# Side-chain changes in a nanobody against an MpsC domain protein

The target was the Na+-translocating membrane potential-generating system MpsC domain-containing protein from unclassified Bacillota.

Target sequence: MMRTKGQIEAEISQAILKFEKEHIGRGPEEIRAFVVADMIVVRERGVLTPAEIHLAATSDGKELIKQFRACLVQNSRMLLTSMIREITGRETVALHSDVCTSSGERVLVFCLDDDVDVLGERGKK

Starting nanobody, numbered sequentially rather than by an antibody scheme: QVQLQESGGGLVQAGGSLRLSCAASAALSSLVVIGWYRQAPGKERAAAAAAFRSGVERAADSVKGRFTISRDNAKNTVYLQMNSLKPEDTAVYYCAADFPTDPKELYWGQGTQVTVSS

The predicted pose of the binder on its target:
């Protein structure tokens, strides 16, 4: 049952993509997950919808988008951390997120209670 | 192909309230983001409020605490409740929405006039 780092990263990316499609109604153009010891970084490109792109034309709209996206992550915290636990067996001790309104990118960082176990890298950092 | 139709605009005294409606020709359960925008005479169109499909919603700072967005999925209708209206809220109000069937396109309503008198 031991999986490679790449297999775990792919499972995480697929789970996050499914979450986005089901709960937002649209996924990003690109999504990649990175497992770095006790941390998972998810980078998404093309996350802004046409409505959000239009809102980003003003400073008031940019702030609205950031609040939107932050609230979405906060409201979904339990589901997101449950997905990470199911895939990695690790509990999330901190979840950070930010959206960049100019580039249309979002980063999620799951800080875990221990290193993710991966095939061929057991005990290494 | 998605059509949005605003209604509920009109003349109201300062301090009053109005509820705008935006009826959609597609199911609201399928929308991604819907927003209300306003354009005052001689000004650029600006955001007023927006909501995600998930129910996450926010109003712009200029109307925060006074405007609230809500929806009725059974009626395929999104609302903007506007309270404590001021003369500077006078504008044409538009709804606009994204749908997953066309991820590159933003659909607009025709607009409804709101006039707030002193």
């Amino acid at each position: 049952m031991m999986r490679t780092k790449g297999q775990i990263e792919a499972e995480i990316s697929q789970a996050i993509l499914k979450f986005e499609k089901e709960h937002i109604g649209r996924g990003p153009e690109e999504i990649r997950a990175f497992v770095v010891a006790d941390m998972i970084v998810v980078r998404e490109r093309g996350v802004l919808t046409p409505a959000e792109i239009h809102l980003a034309a003003t400073s008031d709209g940019k702030e609205l988008i950031k609040q939107f996206r932050a609230c979405l992550v906060q409201n979904s915290r339990m589901l997101l951390t449950s997905m990470i636990r199911e895939i990695t067996g690790r509990e999330t001790v901190a979840l950070h997120s930010d959206v960049c309104t100019s580039s249309g990118e979002r980063v999620l960082v799951f800080c875990l209670d221990d290193d993710v176990d991966v095939l061929g890298e057991r005990g290494k950092k | 192909q998605v059509q949005l139709q605003e209604s509920g605009g009109g003349l109201v005294q300062a301090g009053g309230s109005l509820r705008l409606s935006c009826a959609a020709s597609a199911a609201l359960s399928s929308l991604v983001v819907i927003g209300w925008y306003r354009q005052a005479p001689g000004k650029e169109r600006a955001a007023a409020a927006a909501a995600f499909r998930s129910g996450v919603e926010r109003a712009a700072d200029s109307v925060k605490g006074r405007f609230t967005i809500s929806r009725d999925n059974a009626k395929n209708t999104v609302y903007l409740q506007m309270n404590s209206l001021k003369p500077e809220d006078t504008a044409v109000y538009y709804c606009a929405a994204d749908f997953p069937t066309d991820p590159k396109e933003l659909y607009w309503g025709q607009g409804t006039q709101v006039t707030v008198s002193s």

All structures, and the effect of each change on binding, were computed rather than measured.

## The CDR loops

The first step introduced F99Y + L106M into CDR3, and predicted affinity decreased. Neither the starting nanobody nor the variant could be placed reliably on the target, so no contacts explained the difference. The starting sequence remained the template, the design on which the next change was made.

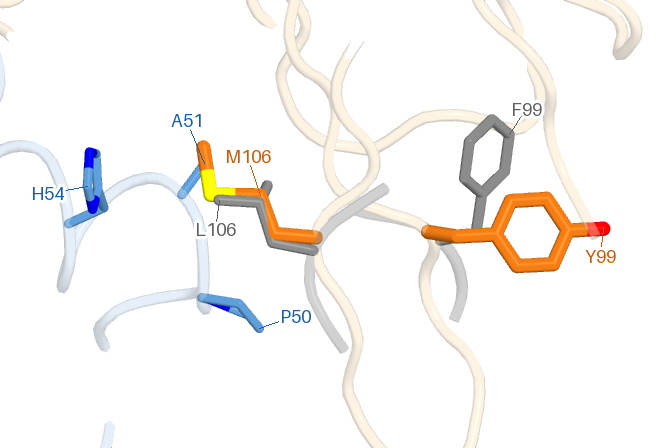
F99Y + L106M beside target Pro50, Ala51 and His54, with old side chains in gray, new ones in orange and target residues in blue. These views use one predicted model apiece and draw its polar contacts as dashes; a bond that most other predictions lack is treated as absent in the text.

With V32T + D102L + L106F, spanning CDR1 and CDR3, the modelled interaction also became weaker. The binding geometry was again uncertain, and the loss could not be assigned to any one change.

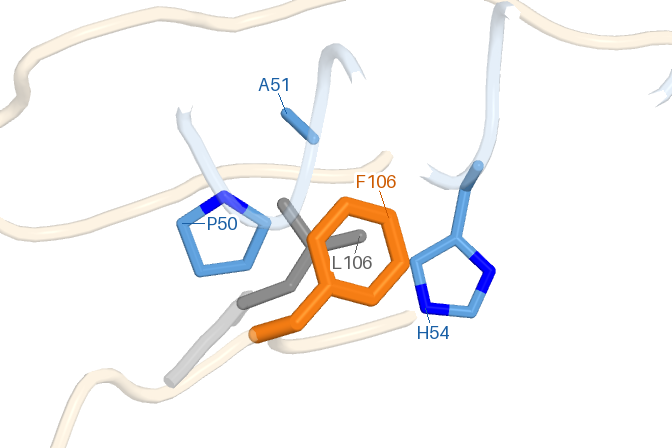
L106F beside target Pro50, Ala51 and His54.

V56I, in CDR2, increased predicted affinity and entered the template. The previously unsettled nanobody now took up a defined position, with Ile56 against Phe68, Cys71 and Leu72 of a target helix. Isoleucine is one carbon larger than valine, and the extra reach probably suited this hydrophobic patch.

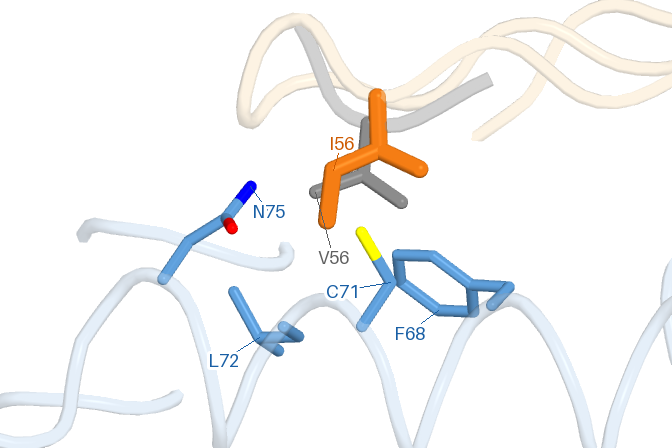
V56I with target Phe68, Cys71, Leu72 and Asn75.

The next step, I56T + A59V, made the modelled interaction much weaker. No dependable complex remained. Binder Ala59 had only grazed target Leu64 and Gln67, whereas Ile56 had lain on the hydrophobic patch. A shorter, polar threonine plausibly suited that patch poorly, although the valine may have contributed.

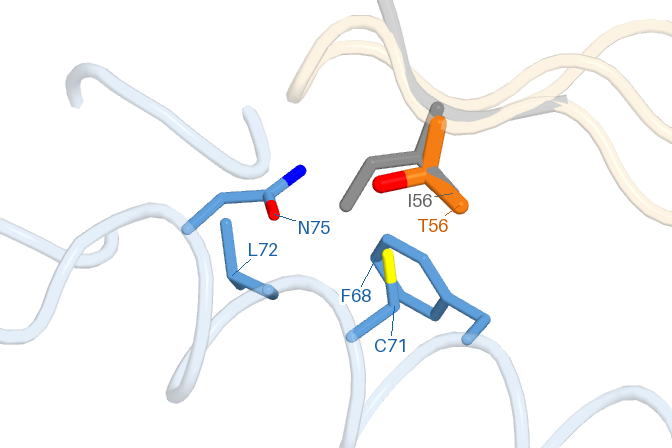
I56T laid onto the template's pose, with target Phe68, Cys71, Leu72 and Asn75.

V32I + F52M + K104D changed all three loops and greatly increased predicted affinity, giving a new template. Binder Ile32 kept valine's contacts with target Ile24 and Gly25 and exchanged Thr49 for Arg26. The flexible Met52 reached target Arg69 and Leu72 as well as Phe68, the phenylalanine's partner. Where Lys104 had merely brushed target Pro50, Asp104 formed a salt bridge with target Arg26, suggesting that a negative charge was the better match.

Elsewhere, binder Val33, Ala50 and Arg58 closed onto target Phe68, while binder Arg53 and Asp98 lost their packing against target His23 and Ala51, respectively. The contributions of the three changes could not be separated.

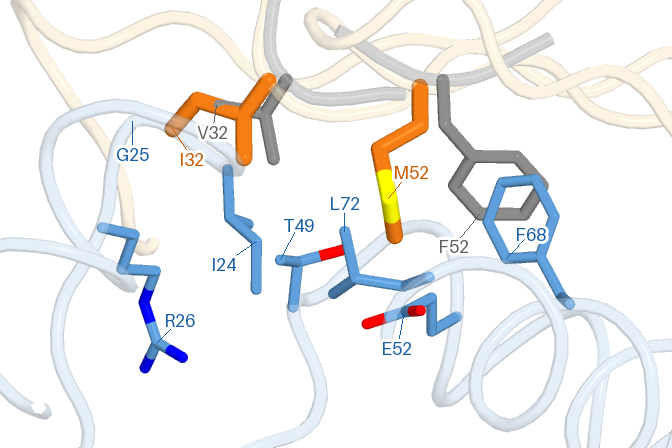
V32I + F52M with target Ile24, Gly25, Arg26, Thr49, Phe68 and Leu72.

## Around target Thr49 and Phe68

After D98T + P103I in CDR3, predicted affinity fell steeply. Binder Asp98 had rested on target Pro50 and hydrogen-bonded to Thr49 and the backbone of Ala51, while binder Pro103 had only skimmed target Arg26 and Pro50. The variant had no reliable placement. Aspartate suits the start of a helix, where backbone amides are exposed, so its removal seemed the likelier cause.

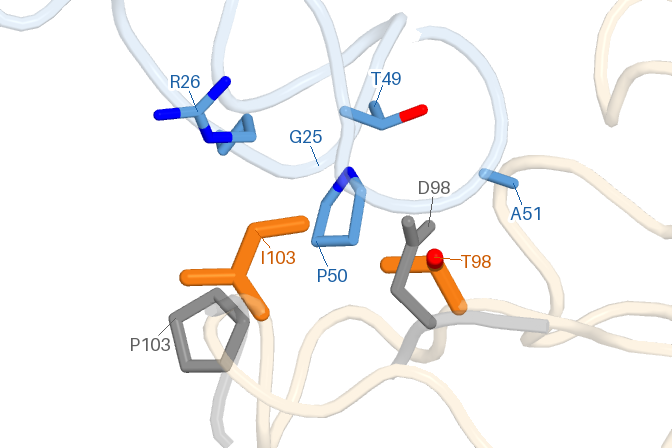
D98T + P103I near target Arg26, Thr49, Pro50 and Ala51.

R58N left the modelled interaction essentially unchanged, and the template kept its arginine. In CDR2, Arg58 had lain along target Leu64, Phe68 and Cys71. Asparagine gave up Cys71 but added hydrogen bonds to target Gln67 and the Leu64 backbone. Binder Lys64 also gained a hydrogen bond to Gln67, while binder Ser62 lost one to target Asp60. Gains and losses apparently balanced.

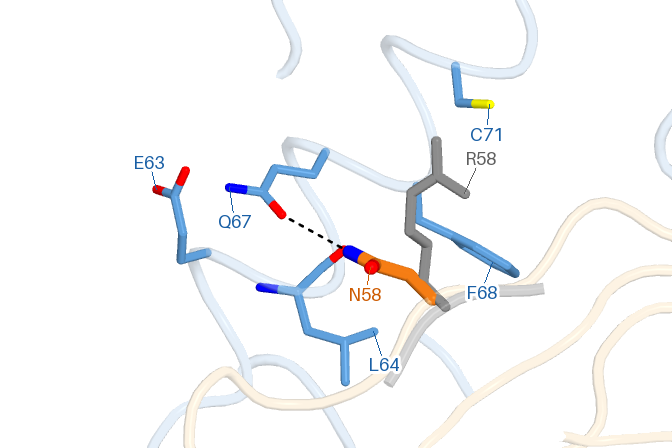
R58N with target Leu64, Gln67, Phe68 and Cys71.

A50S, also in CDR2, caused a large decrease in predicted affinity. The binder's alanine had sat against target Phe68, and with serine the complex was no longer well defined. The added hydroxyl was probably costly to bury beside an aromatic ring without a good hydrogen-bonding partner.

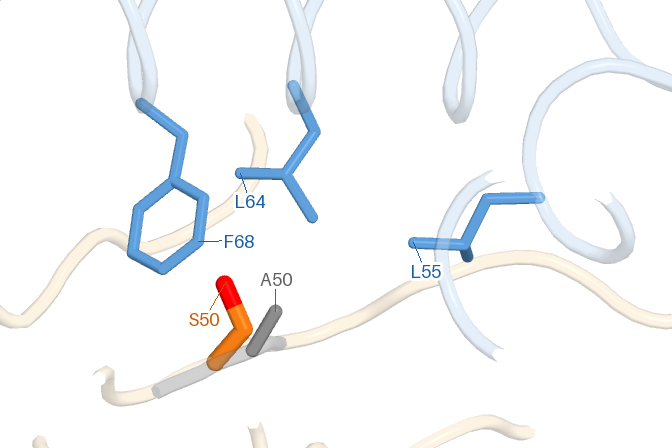
A50S with target Leu55, Leu64 and Phe68.

When D98F was made alone, the modelled interaction became far weaker. The nanobody lost its settled position, showing that this CDR3 site mattered in its own right. A bulky phenyl ring cannot reproduce aspartate's hydrogen bonds to target Thr49 and Ala51, and it may also have crowded the start of the helix.

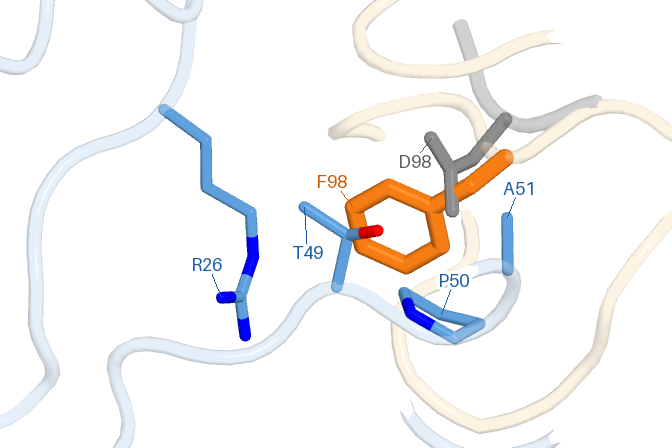
D98F laid onto the template's pose, with target Arg26, Thr49, Pro50 and Ala51.

The pair A51M + P103L lowered predicted affinity. Binder Met51 touched target Phe68 as lightly as alanine had, and Leu103 lost proline's faint contacts with target Arg26 and Pro50. Binder Arg58 and Asp98 actually gained packing against target Gln67 and Ala51, respectively, so the contacts did not clearly explain the result. Removing proline may have loosened CDR3.

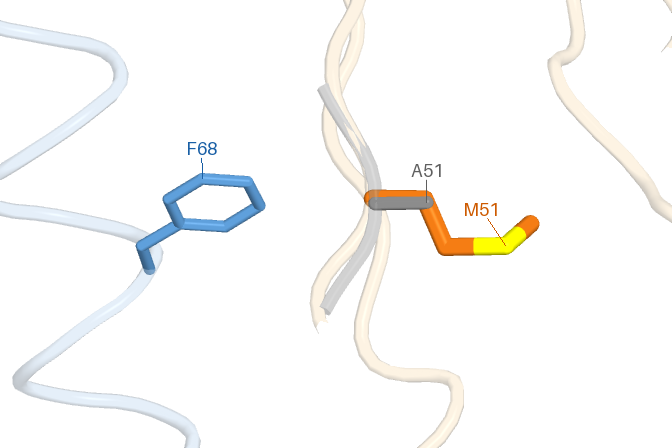
A51M beside target Phe68.

L106F, this time alone, weakened the modelled interaction severely. Binder Leu106 had nestled against target Pro50, Ala51 and His54, whereas the variant could not be positioned with confidence. Both side chains are hydrophobic, so the site appeared to select for leucine's size and branched shape. This agreed with the earlier steps containing methionine or phenylalanine here, though neither had isolated the position.

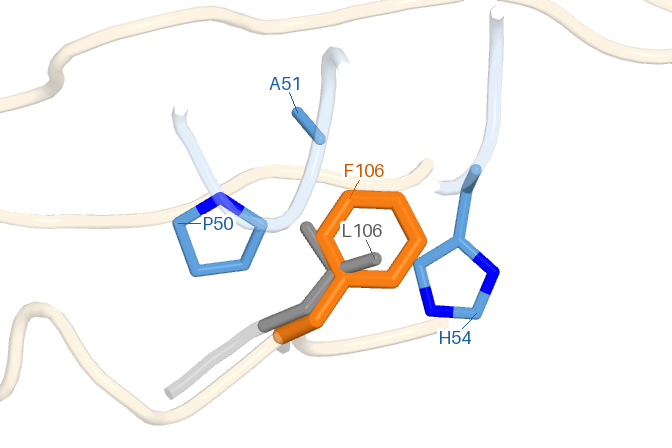
L106F with target Pro50, Ala51 and His54.

## The target's Lys21–Arg26 and Thr49–His54 segments

Combining R53G + T101S decreased predicted affinity. Binder Arg53 had loosely bordered the target from Lys21 to Gly25, and glycine kept no persistent contact. Binder position 101 made none with either residue, while Asp98 gained packing against target Ala51. The loss of arginine's light contacts, or a more flexible CDR2, may have been responsible.

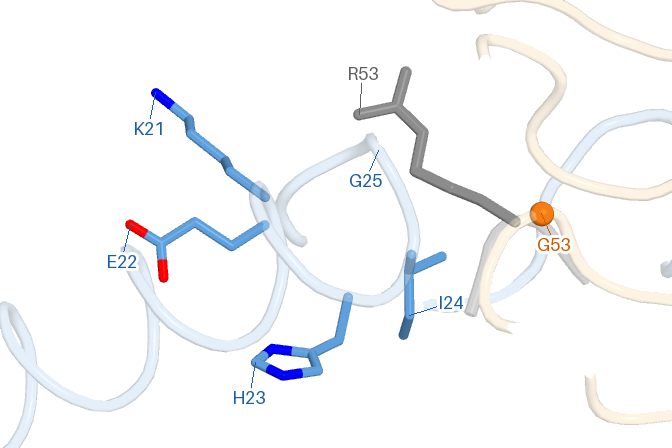
R53G beside target Lys21, Glu22, His23, Ile24 and Gly25.

A51Y + D98R produced a much weaker modelled interaction. No trustworthy arrangement of the two proteins emerged. Arginine put a long, positive side chain where aspartate had bonded to target Thr49 and Ala51, probably a poor match for the positive end of a helix. Tyrosine added bulk where the binder's alanine had just reached target Phe68, and could have shared the responsibility.

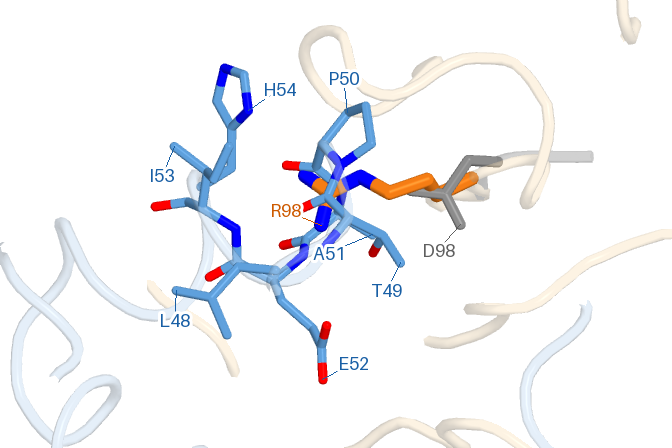
D98R laid onto the template's pose, with target residues Leu48 to His54.

With S54V + D98Y + L106H, predicted affinity dropped sharply. Binder Ser54 had made only marginal contact with target His23 and Leu72, but Asp98 and Leu106 had together held target Thr49, Pro50, Ala51 and His54. Both had already proved sensitive to single changes, so their replacement plausibly explained why the complex became ill defined.

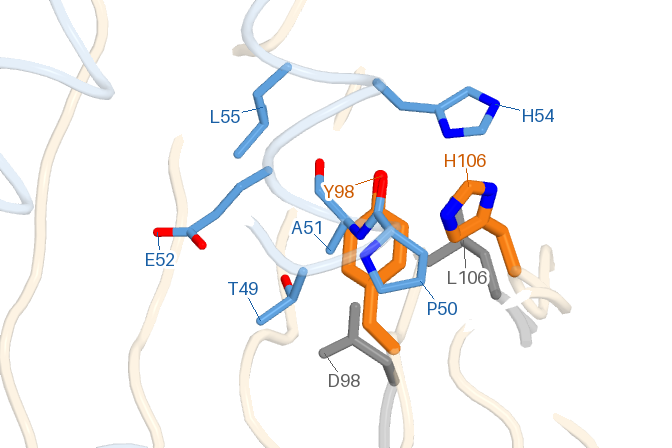
D98Y + L106H laid onto the template's pose, with target Thr49, Pro50, Ala51 and His54.

The step L31M + A51W + D98N likewise left the modelled interaction far weaker. The variant's contacts could not be established. Binder Leu31 had lacked a stable target partner, which pointed toward the other two changes. Asparagine keeps aspartate's shape without its charge, but a need for that charge remained unproven, because the large tryptophan near target Phe68 could also have been disruptive.

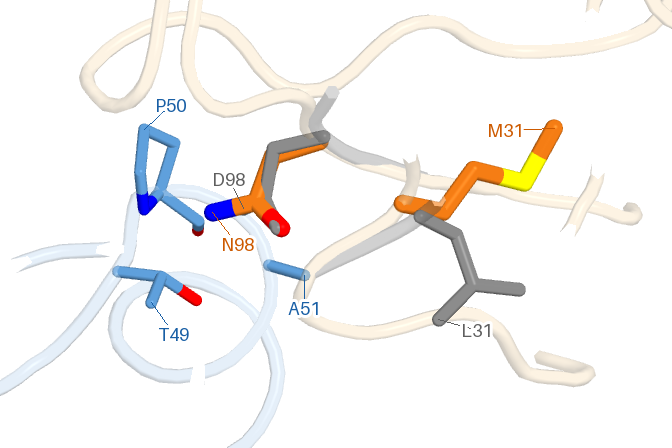
L31M + D98N laid onto the template's pose, with target Thr49, Pro50 and Ala51.

V33R + R53G reduced predicted affinity greatly. In CDR1, Val33 had fitted among target Thr49, Ala51, Glu52 and Phe68, and the variant found no clear binding position. The earlier step containing R53G had cost less, suggesting that a long, charged arginine was hard to accommodate in valine's place, even with a glutamate nearby.

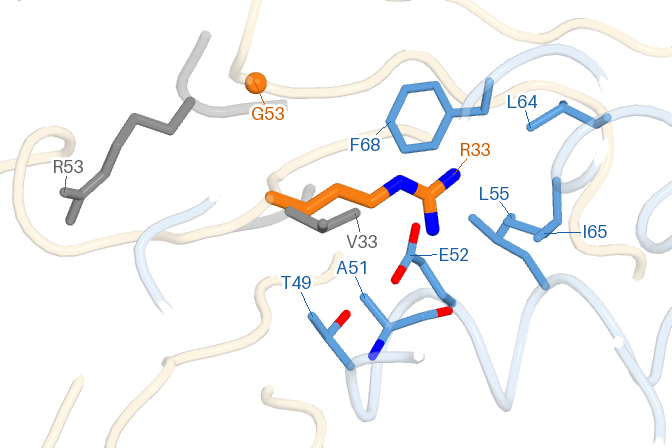
V33R + R53G laid onto the template's pose, with target Thr49, Ala51, Glu52 and Phe68.

With I32N + P100A, the modelled interaction grew stronger, and both changes were kept. Binder Asn32 retained contact with target Gly25 but gave up Ile24 and Arg26. Neither proline nor alanine at binder position 100 touched the target consistently, and binder Ser62 lost its hydrogen bond to target Asp60. These contacts did not explain the gain, which may have come from altered loop conformations.

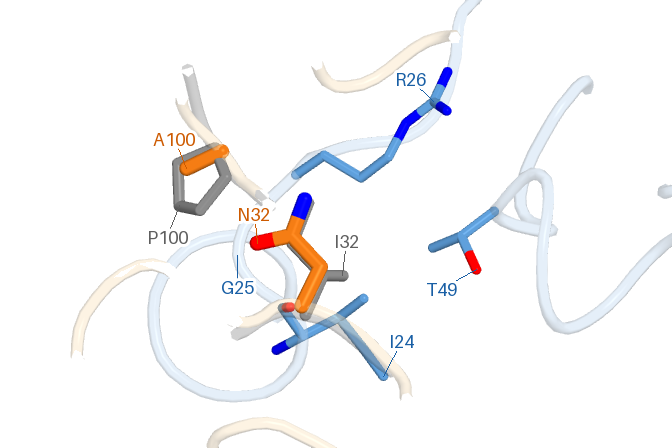
I32N + P100A with target Ile24, Gly25, Arg26 and Thr49.

## The interface as a whole

The best design carried V32N + F52M + V56I + P100A + K104D. Its predicted affinity was far above that of the starting nanobody, and its interface was modelled with confidence.

Final sequence: QVQLQESGGGLVQAGGSLRLSCAASAALSSLNVIGWYRQAPGKERAAAAAAMRSGIERAADSVKGRFTISRDNAKNTVYLQMNSLKPEDTAVYYCAADFATDPDELYWGQGTQVTVSS

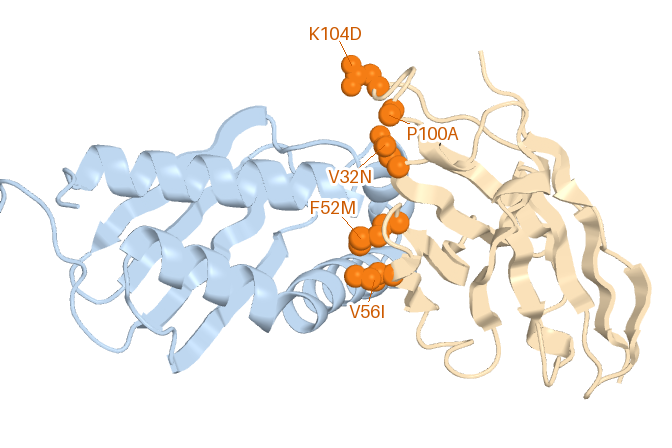
The final complex, with the target in pale blue, the binder in pale orange and side chains that differ from the start as orange spheres.

The predictions favored nonpolar side chains over the target's Phe68, Cys71 and Leu72: a small alanine at binder position 50, isoleucine at 56 and, with support only from a combined step, methionine at 52. Nearby position 58 accepted arginine or asparagine. Around target Thr49 to His54, they favored a compact Val33, a hydrogen-bonding Asp98 and a branched Leu106 on the binder. Framework Tyr37 and Trp108, which were never varied, also lay against target His54.

Along target His23 to Arg26, the preferred binder set Asn32, Arg53 and Ser54 against the surface and held Arg26 through the Pro103 backbone and an acidic Asp104. The predictions argued against a hydroxyl at binder position 50, an aromatic ring at 106 and replacement of Asp98. Less directly, they also disfavored threonine at 56, arginine at 33, glycine at 53, bulky residues at 51 and the loss of Pro103.